Designing a minibinder against a putative helix-turn-helix transcriptional regulator

An arginine on a loop stands out at this site on the putative HTH-type transcriptional regulator GBAA_1941/BAS1801, beside helices that carry a tyrosine, an isoleucine and a lysine. Our binder is a helical protein of 70 residues. All structures and outcomes here are computed, and real binding may differ.

Target sequence: MSDKTPIHDLLGRIKEHWPTADTAETDIVFMILRLQDLIRINTESVLDDFDLSHASFEVLVALRARPEPRQLTPTELYRSALLSSGGTTKILIQLESRGLIERIANPSDGRSKIVRLTDAGAALVETAMTDVMACDRSFFTNIEDPSGLSNLRATLFDALHDLER

Starting binder: TSSYQTPEEELEIHFSERFLEFYDLLNPKDPNFSKNMKKLARKEFKDEDILQRFIDFIDDVIKDVFFKLQ

This is the structural model for those sequences.
């Protein structure tokens, strides 16, 4: 549950008392940050049924998105937008203890291990993703324009593509 | 490119890999597990500042992982 001021009240106060900050870009950034927070809270509630944090879910998703064998090197894991290296280390130990991943010999580096998704891990993340997708859909059910979601996706895709270039 | 990494990022990845290597060599249920991790750390890292940072990393990981596993 969020106790935060509704975003339209905040933006209205900026418009009234700080008009030089009232721009479309400012509004959109504040709305994105509020949406991120609401989405995170709801996704974490869904993932709690699977005993997963959002970060541990992201590790499983990154592995599941790979072709078989679904594996990543430690460097590849740490480069994804995950928590700190300490946080990633904690997640790997926890997921391995649950049998959702395994750490296997790395023929290219004897001092590190490759992380691979197990069959149990694949089954769990596939089920969790189904529930997360249902939650994601609920954020957009009130868009009246049939092309509204497509247009939003295209706009966000273009913006991120340029920024991550 | 995606290959750009800062020296701090490389060090943190190195800490994680060394922690997991030492974790595999030791028994997490040993009452001396933390002490033994730190013994291995002192053999691995000779720079005092880097060693202390790795010791802090060890303490942080052990606190969260072992609390949840027990």
């Amino acid at each position: 549950m969020s106790d935060k001021t509704p975003i339209h009240d905040l933006l209205g106060r900026i418009k009234e008392h700080w008009p030089t900050a009232d721009t479309a870009e400012t509004d959109i950034v504040f709305m994105i940050l509020r949406l991120q927070d609401l989405i995170r809270i709801n996704t974490e509630s869904v993932l709690d049924d699977f005993d997963l944090s959002h970060a541990s879910f992201e590790v499983l998703v990154a592995l599941r998105a790979r072709p078989e064998p679904r594996q990543l090197t430690p460097t590849e894991l740490y480069r994804s937008a995950l928590l700190s290296s300490g946080g990633t280390t904690k997640i790997l130990i926890q997921l391995e203890s649950r049998g959702l991943i395994e750490r296997i010999a790395n023929p290219s580096d004897g001092r590190s291990k490759i992380v691979r998704l197990t069959d149990a891990g694949a089954a769990l993340v596939e089920t969790a993703m189904t529930d997360v997708m249902a939650c994601d859909r609920s954020f957009f059910t009130n868009i009246e324009d049939p092309s509204g979601l497509s247009n939003l996706r295209a706009t966000l895709f273009d913006a991120l593509h340029d920024l991550e270039r | 490119t995606s290959s750009y990494q800062t020296p701090e990022e490389e060090l943190e990845i190195h800490f994680s890999e060394r922690f997991l290597e030492f974790y595999d060599l030791l028994n997490p249920k040993d009452p001396n597990f933390s002490k033994n991790m730190k013994k291995l750390a002192r053999k691995e890292f000779k720079d005092e500042d880097i060693l202390q940072r790795f010791i802090d990393f060890i303490d942080d990981v052990i606190k969260d992982v072992f609390f949840k596993l027990q």

Each step makes swaps in the reference, the best binder so far, which at first is the starting one.

1. Would Phe19Lys with Leu69Asn bind less well than the reference? Yes, far less well, the model predicts. Phe19, in the binder's first helix, rests on the target's Thr89 and Ile93, while Leu69 only grazes its Ser97. The variant cannot be placed reliably, perhaps because a charged lysine suits that greasy patch poorly. We keep the reference.

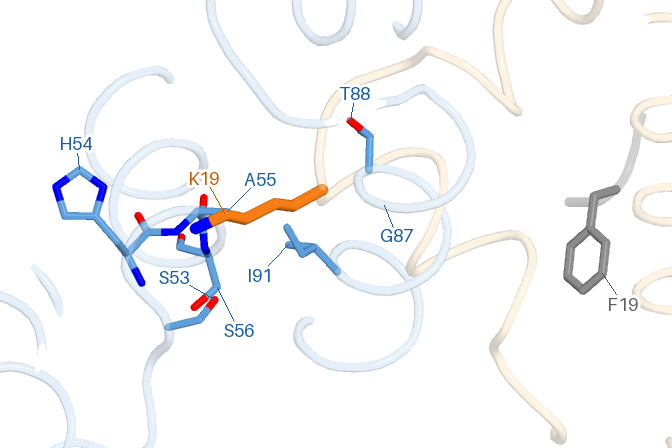
Phe19Lys overlaid on the earlier pose near target Gly87 and Thr88, with the old side chain gray, the new one orange and target residues blue. Throughout, dashed lines are the polar contacts of just the one model drawn; the discussion ignores those that don't recur across predictions.

2. What is the verdict on Ile13Ala with Tyr23Val? Strongly detrimental, by prediction. In the first helix, Ala13 still touches the target's Tyr78, but Val23 loses the tyrosine's contact with target Ile93. Both side chains shrink, so less nonpolar surface is probably buried.

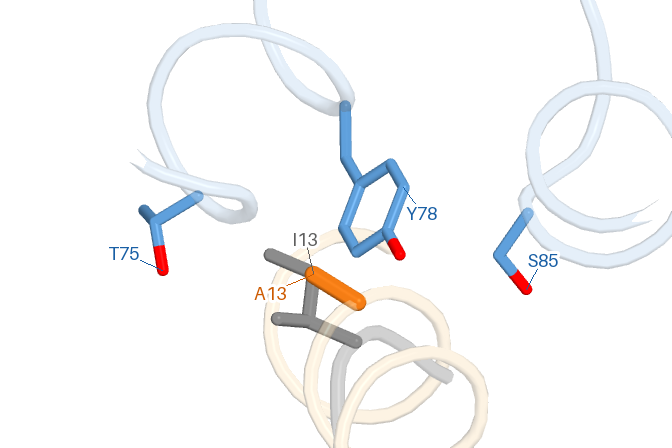
Ile13Ala with target Thr75, Tyr78 and Ser85.

3. Would Ser3Asp with Ser16Leu change binding? Yes, it is predicted to strengthen, and this becomes the reference. Position 3, in a loop, has no lasting target contact either way. In the first helix, Ser16 hydrogen-bonds to the target's Tyr78 and Thr89, whereas Leu16 nestles against its Pro74, Ser85 and Thr88. The binder's Glu9 and Glu12 also settle against Tyr78. Better filling by leucine is the likely explanation, though it is not tested alone.

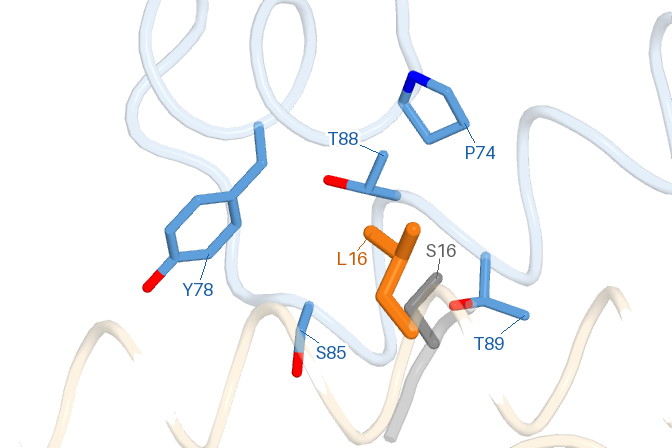
Ser16Leu among target Pro74, Tyr78, Ser85, Thr88 and Thr89.

4. Would Arg18Lys with Lys43Glu weaken binding? Yes, that is the prediction. The binder's Arg18 lies against the target's Arg111 and hydrogen-bonds to its backbone, despite their like charges. Lysine, lacking arginine's flat, donor-rich tip, keeps only the unfavorable closeness of charge. Position 43, in the second helix, stays clear of the target.

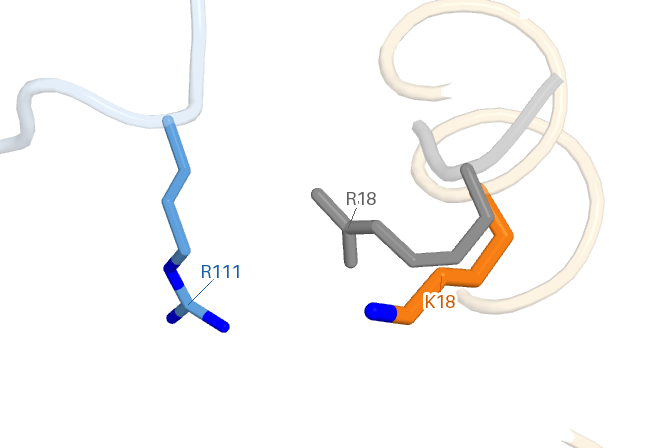
Arg18Lys beside target Arg111.

5. How do Phe57Leu and Asp60Gln fare together? Very poorly, in the model. In the third helix, Phe57 covers the target's Ser85 and Gly86, and Asp60 forms a salt bridge with its Lys90. The swaps remove a ring and a charge, but with no trustworthy pose we cannot say which matters.

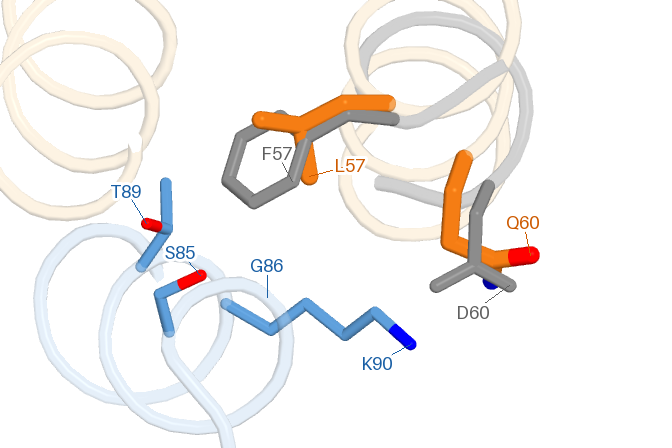
Phe57Leu and Asp60Gln overlaid on the earlier pose, with target Ser85, Gly86, Thr89 and Lys90.

6. Would Glu17Tyr with Asp60Ser bind any differently? No, predicted binding is about the same. Like the glutamate, Tyr17 touches the target's Pro74 and hydrogen-bonds to its Thr75, and it now leans on target Ser112 instead of hydrogen-bonding to it. Ser60 gives up the salt bridge to target Lys90. Either both swaps are tolerated or they offset each other, and the reference stays.

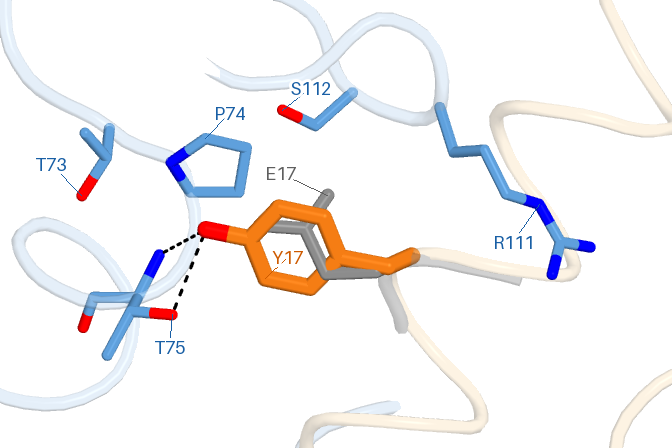
Glu17Tyr with target Pro74, Thr75 and Ser112.

7. Would Leu16Glu with Glu21Asn bind less well? Yes, much less well, by prediction. Glu16 trades leucine's packing for hydrogen bonds along the target's Gly87 to Thr89. Asn21, also in the first helix, loses the salt bridge to target Arg111. The new bonds apparently cannot repay those losses.

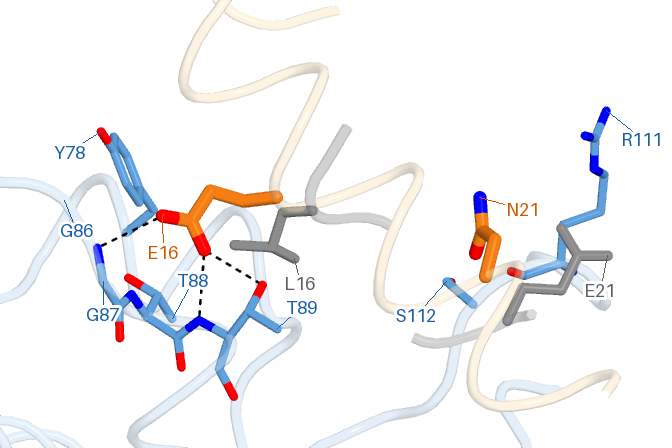
Leu16Glu and Glu21Asn with target Gly87, Thr88, Thr89 and Arg111.

8. And the verdict on Arg18His with Asp64Asn? A large predicted loss. The shorter His18 no longer holds the target's Arg111. Asn64, in the third helix, still touches target Lys90 but has no charge for a salt bridge. Either loss could be responsible.

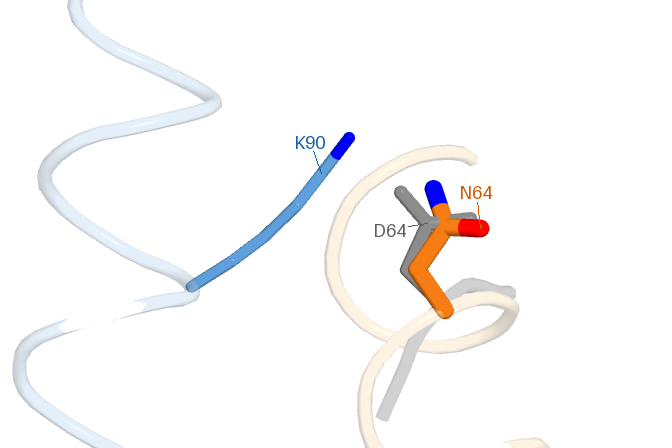
Asp64Asn beside target Lys90.

9. Would Ile13Leu with Leu16Lys make a difference? Yes, binding is expected to be far weaker. Leu13 keeps the target's Tyr78 but loses its Thr75. Lys16 abandons target Pro74, Ser85 and Thr88 for Tyr78, which suggests that it cannot fill leucine's niche.

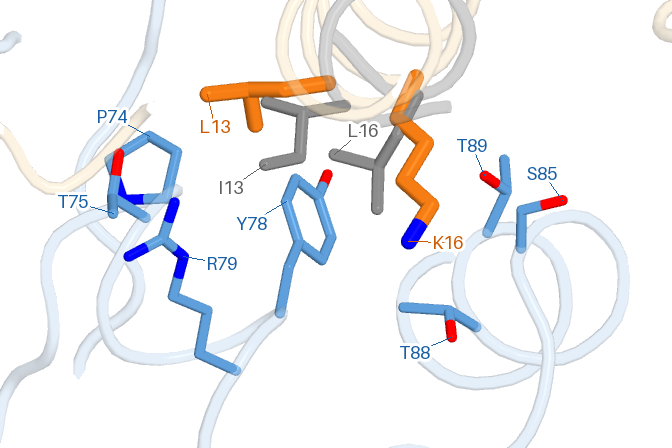
Leu16Lys and Ile13Leu with target Pro74, Thr75, Tyr78, Ser85 and Thr88.

10. Would Phe22Trp with Asp24Phe reduce binding? Yes, sharply, the model says. Position 22 only brushes the target's Arg111 with either ring. Asp24, further along the first helix, forms salt bridges with target Arg103 and Lys113, while Phe24 merely lies against Glu96 and Arg103. A greasy ring seems a poor substitute for an acid here.

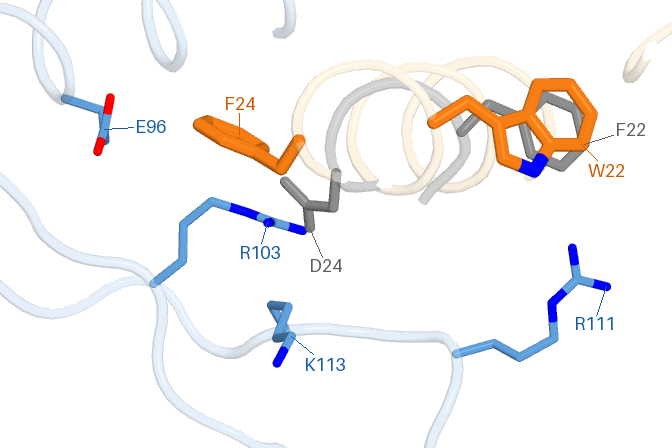
Asp24Phe and Phe22Trp with target Glu96, Arg103, Arg111 and Lys113.

11. What should we make of Leu20Ala with Glu44Lys? The pair is predicted to be very harmful. Leu20, in the first helix, fits against the target's Pro74, Thr89 and Ile93, all beyond alanine's reach. In the second helix, Lys44 turns a salt bridge with target Arg111 into a meeting of like charges. Both changes plausibly hurt.

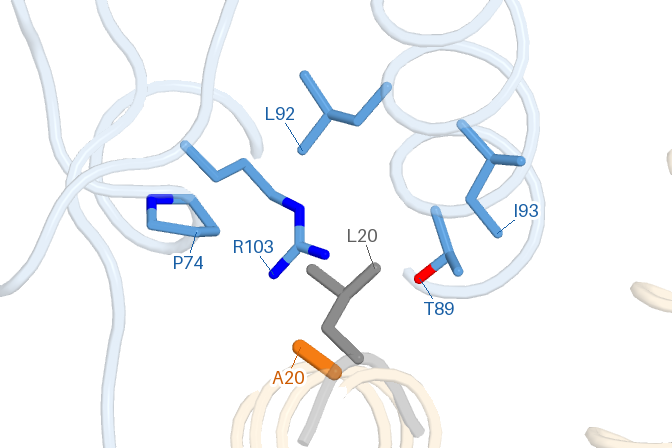
Leu20Ala with target Pro74, Thr89, Ile93 and Arg103.

12. Would Ser2Met with Lys68Glu alter binding? No, hardly at all, by prediction, so the reference stays. Position 2, in the opening loop, makes no lasting contact before or after. Glu68, late in the third helix, gives up only a glancing touch on the target's Gln94.

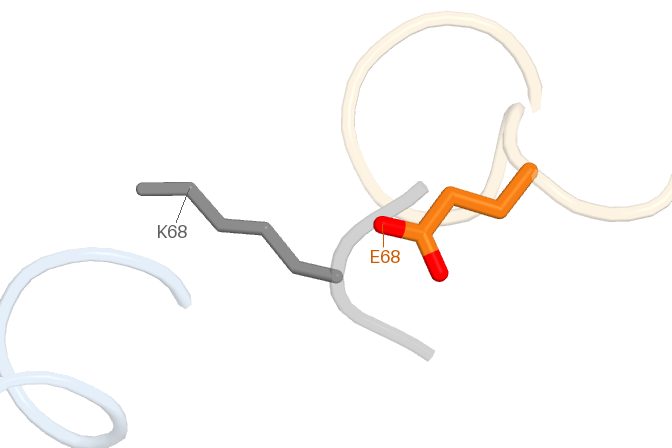
Lys68Glu, with the old binder overlaid on the new pose and no target residue near enough to draw.

13. Would Leu16Glu with Phe57Leu bind less well? Yes, the model expects weaker binding. This time Glu16 touches the target's Pro74, Ser85 and Thr88 as leucine does, though presumably at a cost for tucking away a charge. Leu57 keeps target Gly86 but loses Ser85. The drop is smaller than in steps 5 and 7, hinting that Asp60Gln and Glu21Asn contribute to those losses.

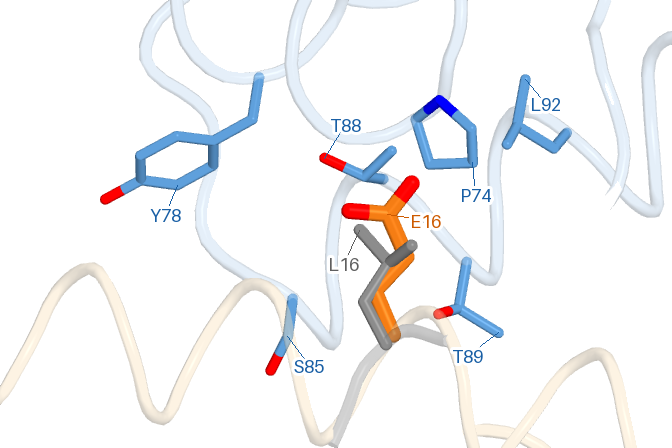
Leu16Glu among target Pro74, Ser85 and Thr88.

14. What is the verdict on Ser2Arg with Phe22Leu? Detrimental, as modelled. Arg2 finds no lasting partner, and Leu22 loses a faint touch on the target's Arg111. The binder's Glu17 also lets go of target Pro74 and Ser112, but the swapped residues' own contacts explain little.

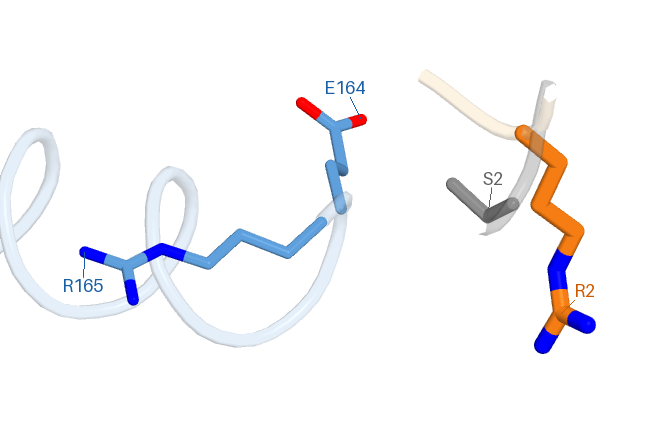
Ser2Arg with target Glu164 and Arg165.

15. Would Glu12Ser with Leu20Tyr shift binding? Yes, it is predicted to become much weaker. Ser12, in the first helix, keeps the target's Tyr78 but loses its hydrogen bonds to target Ser85. Tyr20 leaves target Pro74 and Thr89 for Leu92 and Arg103, and hydrogen-bonds to the backbone of Ile93. The ring may be too bulky for leucine's place.

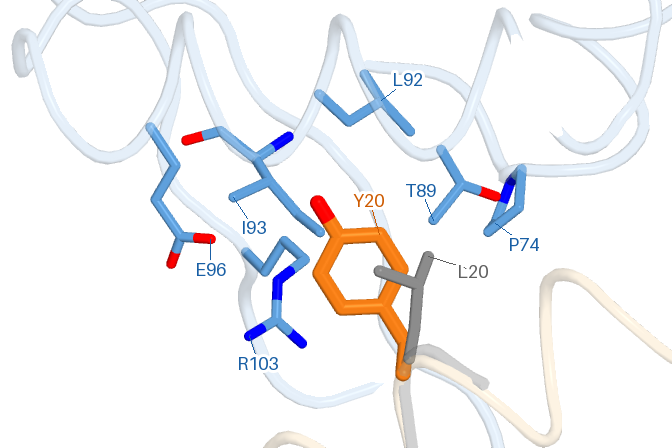
Leu20Tyr with target Pro74, Thr89, Leu92, Ile93 and Arg103.

16. Would Ser2His with Lys68Thr bind less well? No, it is predicted to bind better and becomes the reference. His2 has no lasting target contact. Thr68 lightly touches the target's Ile93, Gln94 and Ser97, where lysine grazes only Gln94, and the binder's Leu16 shifts from target Ser85 to Thr89. Such small changes do not clearly explain the gain.

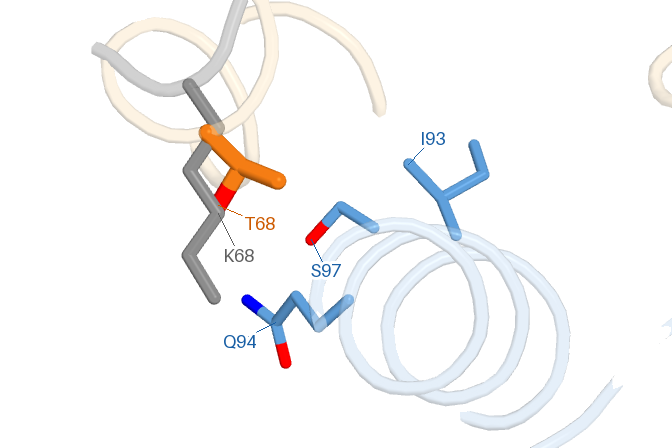
Lys68Thr with target Ile93, Gln94 and Ser97.

17. How do Glu9Gln and Leu16Gln fare together? They are predicted to weaken binding. Gln9, early in the first helix, loses a salt bridge to the target's Arg79 and most of its contact with Tyr78. Gln16 keeps target Pro74 and Thr88 and hydrogen-bonds to the proline's backbone, but loses Thr89. Once more, a polar side chain here accompanies a loss.

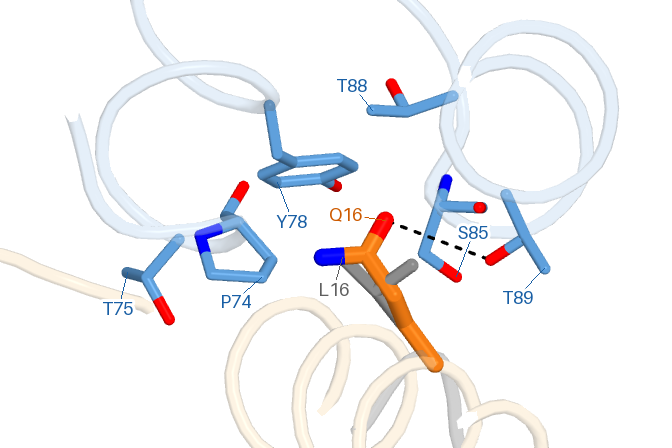
Leu16Gln with target Pro74, Thr88 and Thr89.

The best design overall comes from step 16 and carries Ser2His, Ser3Asp, Ser16Leu and Lys68Thr. It is predicted to bind better than the starting binder, with a confidently modelled interface.

Final binder: THDYQTPEEELEIHFLERFLEFYDLLNPKDPNFSKNMKKLARKEFKDEDILQRFIDFIDDVIKDVFFTLQ

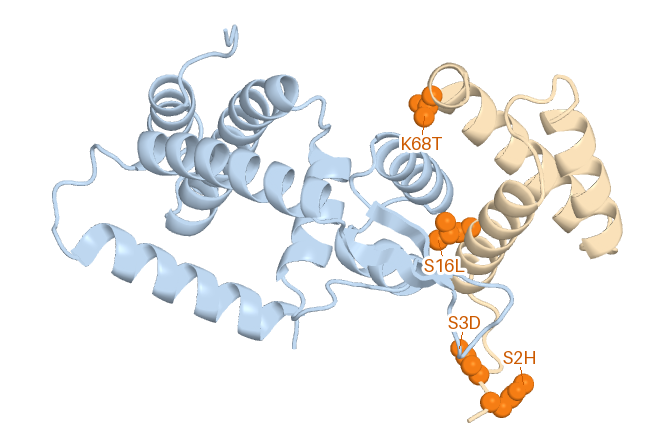
The final complex, with the target pale blue, the binder pale orange and side chains that differ from the start as orange spheres.

So what does this target want? Every swap comes paired, so credit to single positions is an inference. The predictions favor a nonpolar center, with leucines at binder positions 16 and 20 against the target's Pro74 and Thr89. Around them, binder Ile13 meets target Thr75 and Tyr78, Phe19 and Tyr23 cover Ile93, Phe57 covers Ser85 and Gly86, and Val61 and Val65 rest on Lys90.

At the rim, the predictions favor binder acids facing the target's positive charges: Glu9 for Arg79, Glu21 and Glu44 for Arg111, Asp24 for Arg103 and Lys113, and Asp64 for Lys90. They also favor Glu12 hydrogen-bonding to target Ser85, and Arg18 holding the backbone of target Arg111. Binder positions 17, 60 and 68 allow some variation. The predictions count against polar or charged side chains at 16 and 19, anything much smaller or bulkier than leucine at 20, and neutralizing or reversing those favored acids.